This site poses a problem of mixed chemistry: a binder has to cover a broad patch of aromatic and aliphatic side chains while accommodating the polar and charged groups around it. The target is an AraC family ligand binding domain-containing protein from Bacteroidaceae, and the design is a 90-residue minibinder. Every structure and binding effect here is a model prediction, and experiments might show otherwise.

Target sequence: MTRLPRHRVSDISETGIRLRLFSPDNIRETPVNYVHQDDYYIFGFIESGTCNIRIDFKDYELAVNKTALILPGQVHCFTHSDQLSAYLLMIDSVFVEETSQRAFEQYTLTSQLICLSPQQQFSIAAITSSP

Starting binder: GRRRRRRRRRRIIIIIIKAHRLFMFFIEAFFDAIAERDDDDGGDDDDSAEELRELKREFAEEKGDFRDRSQRTLRRLIRRVEEEEEEEEE

Predicted structure:
């Protein structure tokens, strides 16, 4: 193999938005474990358990109430998970305004994760538990 | 049948709405994280404090504008899915 796989938003969604749920009881939904890049944004939120991810040659451990941002073109793979319950949001870049794109690029030069505050934890729980 | 396709499209719309709410949450969380970083670098004089206040104002304005535009985009997307269902019924 001489080329890095590049996933396109058109392959994952007709609308440009896709939400994946991982849980320990659903073995058919597992994180992508090979090195690749995407042409869309990924926001990940760990509800419980842990997973490890390598992004642009750096290793991160994700745990409860952590949120990860992966930019289009960032090379990454999930390397391990343990009792993972998580949400993975995939968003076409057309939904992200240019100002936000620049801000995210600047932020990821030094950080890739956010630890959610208690107020943010409450807010996201209200969203994920709604019908 | 027609009933199964209609039920599937309704599920698609529900998932899109939840995903969009999560998207707005993530955008706001990352903007807040960016704003907090600038506070940690704050200077001791009036000029530095004014610059920090301006940056926070810009983030607040962008969040409002982004929220409004993103909501309109969501409504257009939902309408498009509903229109496709109607065309199939004709």

The binder's first helix lays phenylalanines across the patch, and its second runs past the target's F95 and E97. Each variant is compared with the baseline, the best design so far. Substitutions always refer to the binder.

## F23Y

True or false: F23Y strengthens binding? False; predicted binding is essentially unchanged. Tyrosine keeps the ring against the target's I91 and V96 and trades F95 for F43. The added hydroxyl finds no hydrogen-bond partner on the target, and the baseline stays.

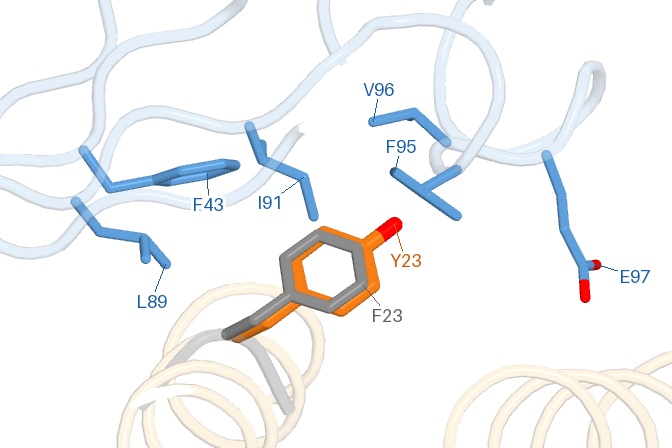
F23Y near the target's F43, I91, F95 and V96, with the old side chain gray, the new one orange and target residues blue. Dashes in these pictures mark polar contacts in a single prediction; the text follows the consensus of the predictions, so the two can differ.

## A19I+L22W

Does A19I+L22W reduce affinity? Yes, predicted affinity falls. Isoleucine presses against the target's I17, L19 and L89, which alanine only grazes, and tryptophan adds F45, Y87 and T128. However, the binder's F23 loses the target's F95 and V96. The extra bulk may disturb the helix's seating, though neither substitution can be singled out.

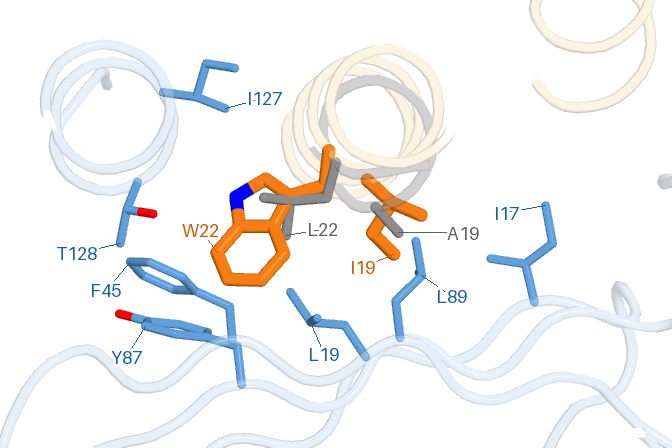
A19I+L22W among the target's I17, L19, F45, Y87 and L89.

## F25I

Is F25I affinity-enhancing, affinity-reducing or neutral? Neutral, by prediction. Isoleucine gives up the target's L116 and I127 but retains Q120, S123 and I124. A smaller hydrophobic group seems sufficient here, though the baseline keeps phenylalanine.

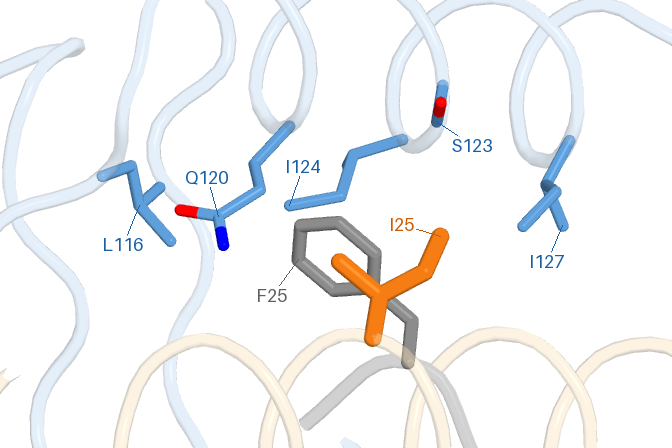
F25I beside the target's L116, Q120, S123, I124 and I127.

## F25L+F66E

True or false: F25L+F66E strengthens binding? False; modelled binding stays about the same. Leucine retains only the target's S123 and I124, and glutamate barely reaches the target's E97, where the old ring rested. Both rings appear dispensable, but the baseline is unchanged.

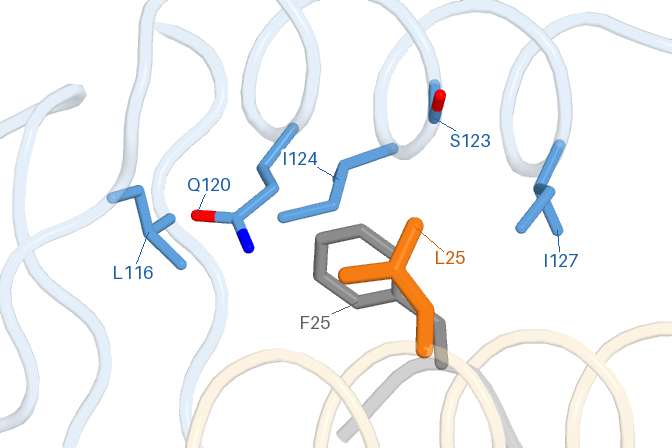
F25L beside the target's Q120, S123, I124 and I127.

## A33E

Does A33E reduce affinity? No, it raises predicted affinity and becomes the baseline. Glutamate meets the same target residues as alanine, Y107 and I114, while the binder's L22 and F25 pick up the target's F45. No new salt bridge or hydrogen bond appears, so the contacts do not clearly explain the gain.

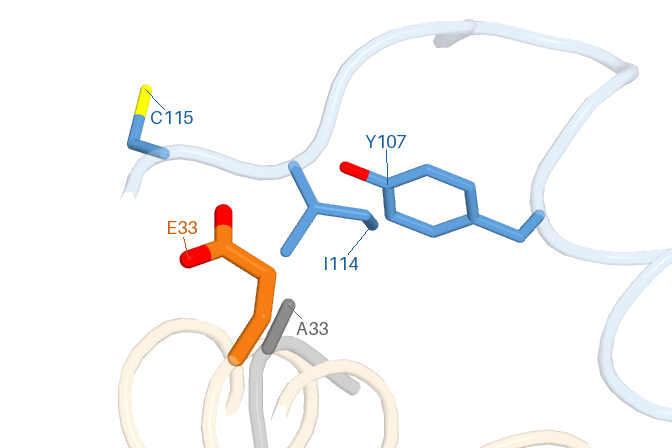
A33E next to the target's Y107, I114 and C115.

## R37I+F59L

Is R37I+F59L affinity-enhancing, affinity-reducing or neutral? It is predicted to reduce affinity. The binder's R37 lies against the target's Y107 and hydrogen-bonds to S111, whereas isoleucine makes no lasting contact. Leucine at 59 does settle against the target's T99. Losing arginine's reach and polar tip is a plausible cost, although it is not tested alone.

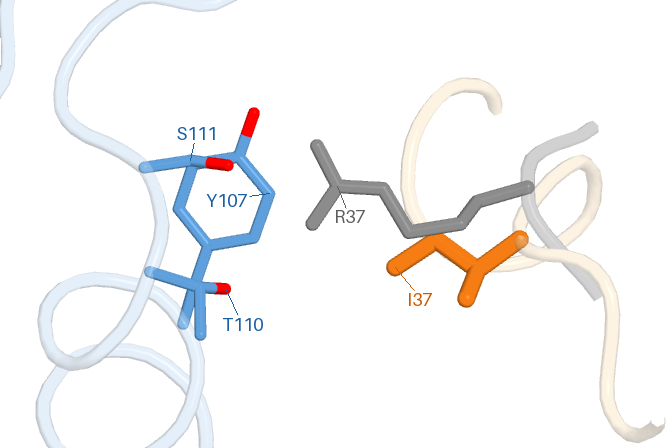
R37I near the target's Y107, T110 and S111.

## R21E+L55K

True or false: R21E+L55K strengthens binding? False; predicted binding gets far weaker. Glutamate at 21 still touches the target's I127 but loses arginine's hydrogen bond to S130. Lysine at 55 abandons the target's T99, R102 and A103, perhaps because a positive charge is unwelcome beside R102. Either substitution, or both, could be responsible.

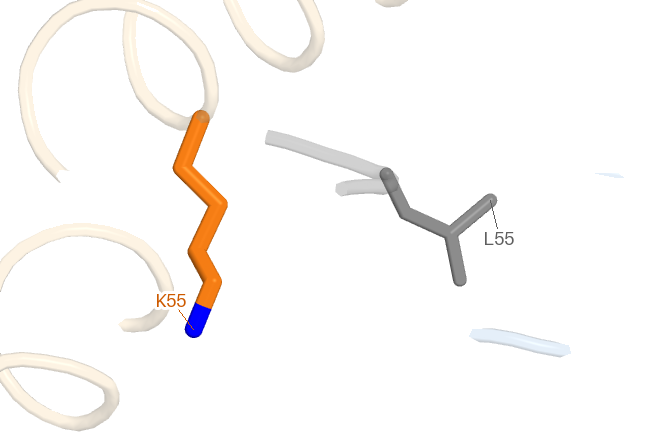
L55K, with the old binder laid onto the new pose and no target residue close enough to draw.

## R9L+E33N

Does R9L+E33N reduce affinity? No, computed affinity rises, and both substitutions enter the baseline. Asparagine leaves the target's Y107, keeps I114, and forms hydrogen bonds with Q120 and the backbone of C115. Its short amide, able to both donate and accept, seems suited to this polar edge. Position 9 has no persistent target contact before or after, so E33N is the likelier contributor, though it is not isolated.

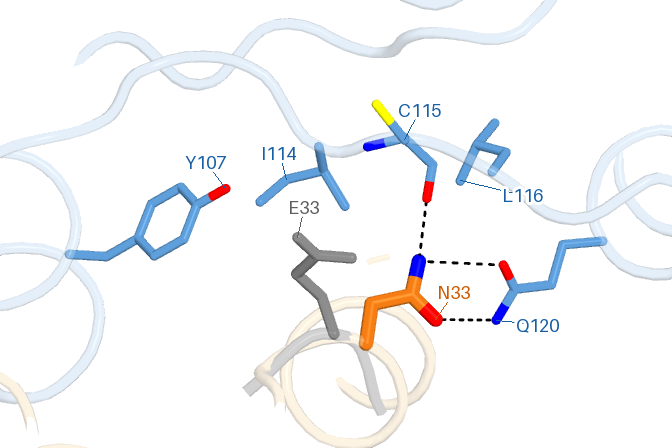
E33N among the target's Y107, I114, C115 and Q120.

## F30Y

Is F30Y affinity-enhancing, affinity-reducing or neutral? Strongly affinity-reducing, in the prediction. Tyrosine keeps the target's F104, Y107 and I114 and gains a hydrogen bond to T108, but loses A103. Farther along the helix, the binder's K18 and L22 lose their packing against the target's T128. Fitting a hydroxyl into this hydrophobic spot may cost more than the new bond repays.

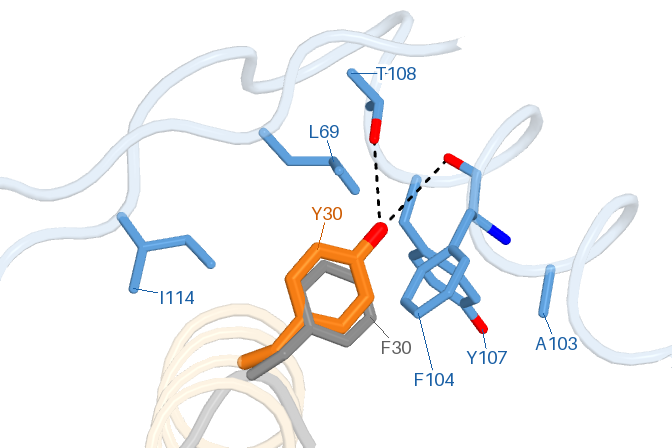
F30Y among the target's A103, F104, Y107, T108 and I114.

## D32F

True or false: D32F strengthens binding? False; binding is expected to weaken. Aspartate and phenylalanine alike only brush the target's Q120, so the contacts offer no explanation. The ring may simply be left exposed to water.

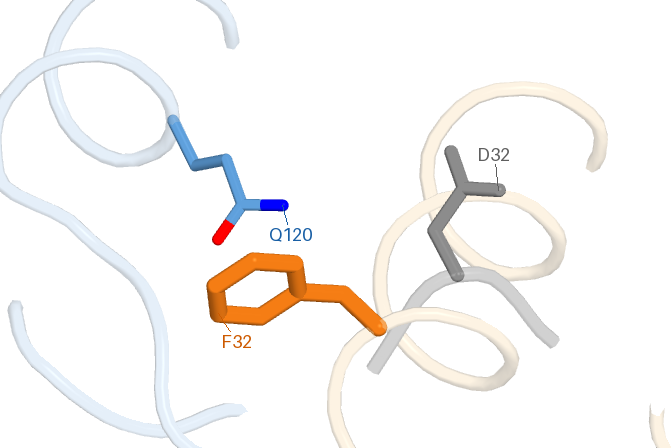
D32F near the target's Q120.

## F23L+A49T

Does F23L+A49T reduce affinity? No, it leaves predicted affinity about as it is. Leucine keeps the target's F43 and exchanges I91 and V96 for F95, while position 49 stays out of steady contact. Position 23 seems to accept different hydrophobic shapes, and the baseline stands.

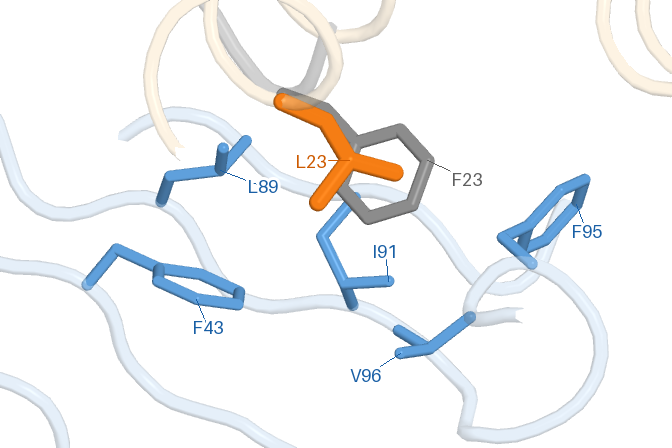
F23L near the target's F43, I91, F95 and V96.

## H20F+E84K

Is H20F+E84K affinity-enhancing, affinity-reducing or neutral? It enhances predicted affinity, and the pair is carried forward. Histidine at 20 has no stable contact, whereas phenylalanine reaches the target's I17 and F95. At 84, a glutamate close to the target's like-charged E14 gives way to a lysine that forms a salt bridge with it. Both changes make chemical sense, and their shares cannot be separated.

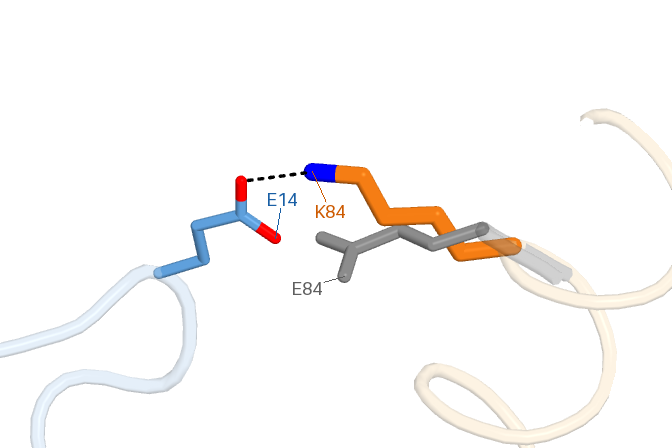
E84K beside the target's E14.

## A19L

True or false: A19L strengthens binding? False; modelled binding gets weaker. Leucine adds the target's R18 and L89 to alanine's partners, I17 and L19. Meanwhile the binder's L22 loses the target's F45 and T128, and the binder's F23 loses F43. The larger side chain probably shifts the helix at its neighbors' expense.

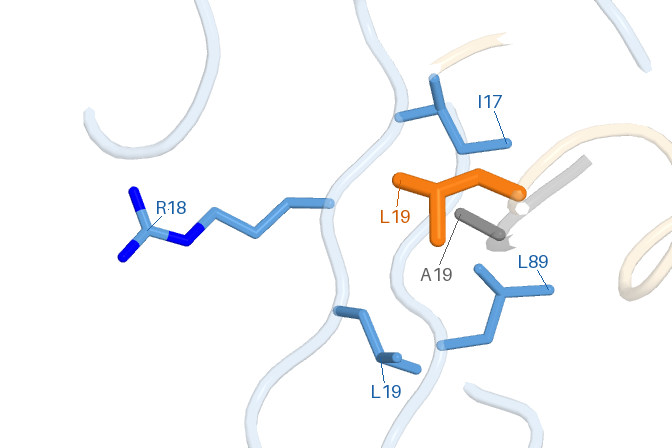
A19L against the target's I17, R18, L19 and L89.

## F26L

Does F26L reduce affinity? No, predicted affinity holds roughly level, and the baseline stays. Phenylalanine touches the target's F43, F45, T67, L69, F104 and I114, while leucine keeps only F43. The contacts do not explain why so large a loss is tolerated.

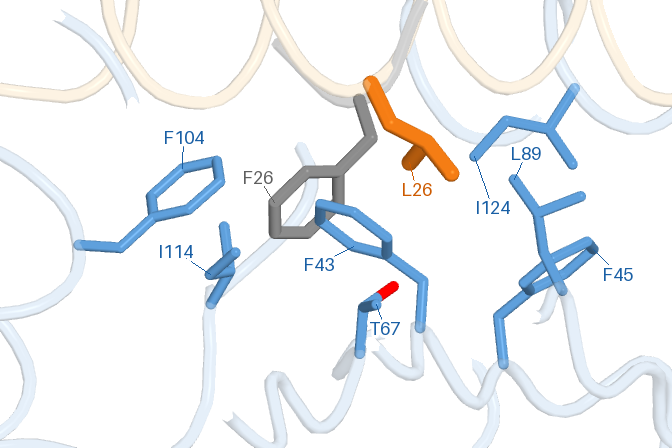
F26L near the target's F43, F45, T67, F104 and I114.

## A19Y+F20V

Is A19Y+F20V affinity-enhancing, affinity-reducing or neutral? Affinity-reducing, as computed. Tyrosine reaches the target's R18 and L89, and the binder's L22 again loses F45 and T128. Valine at 20 leaves the target's F95 and scarcely meets I17. Crowding at 19 and lost coverage at 20 may both contribute.

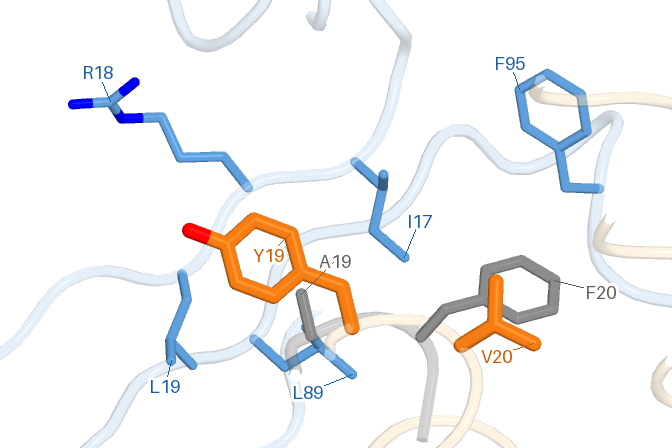
A19Y+F20V near the target's I17, R18, L19, L89 and F95.

## A19I+F25T

True or false: A19I+F25T strengthens binding? False; predicted binding weakens. Isoleucine adds the target's R18 and L89, but the binder's L22 and F23 lose F45 and F43, respectively. Threonine at 25 only skims the target's S123, I124 and I127. The pattern resembles A19L, suggesting crowding again, though the smaller, more polar threonine may share the blame.

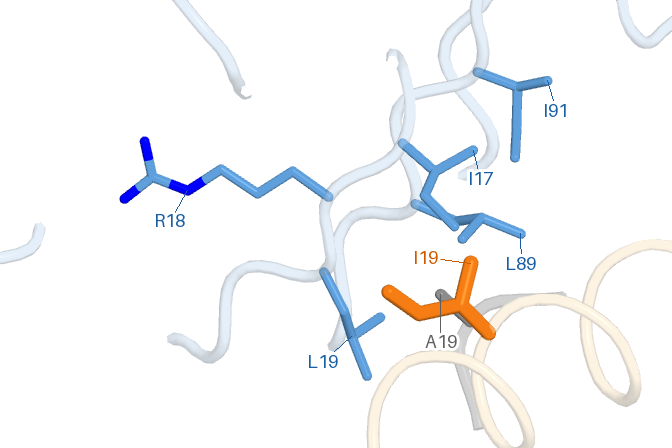
A19I against the target's I17, R18, L19, L89 and I91.

## What the predictions favor

The best design combines R9L, H20F, A33N and E84K. It is predicted to bind far better than the start, with a confidently modelled interface.

Final binder: GRRRRRRRLRRIIIIIIKAFRLFMFFIEAFFDNIAERDDDDGGDDDDSAEELRELKREFAEEKGDFRDRSQRTLRRLIRRVEEKEEEEEE

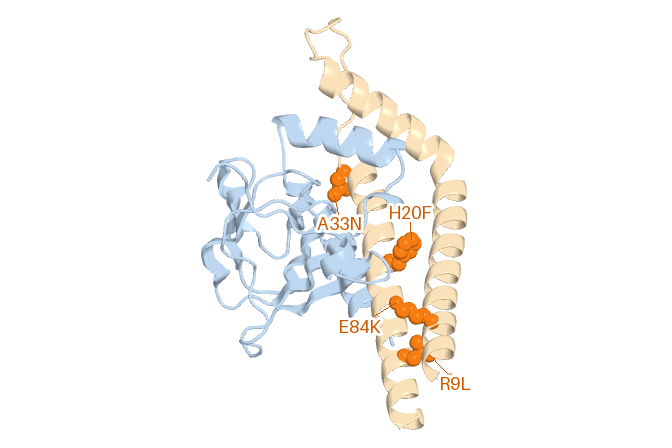
The whole final complex, with the target pale blue, the binder pale orange and side chains that differ from the start as orange spheres.

The predictions favor a hydrophobic face on the first helix, formed by the binder's F20, L22, F23, F25, F26, I27, F30 and F31. Position 30 prefers phenylalanine to tyrosine beside the target's F104, Y107 and I114. Positions 23, 25 and 26 tolerate smaller hydrophobic side chains. Position 19 does best as alanine, since every variant enlarging it fares worse despite its added contacts.

Around that face, the favored design places polar groups beside specific partners: binder K18 at the target's T128 and S130 backbone, N33 at C115 and Q120, and K84 at E14. On the second helix, the binder's L55 covers the target's T99, R102 and A103, while its E51 and R69 pair with R102 and E97. The evidence for N33, F20 and K84 comes from paired substitutions, as does the case for keeping R21, R37 and L55.

The predictions argue against bulk at 19, a ring hydroxyl at 30, phenylalanine at the barely engaged position 32, and combining a negative charge at 21 with a positive one at 55.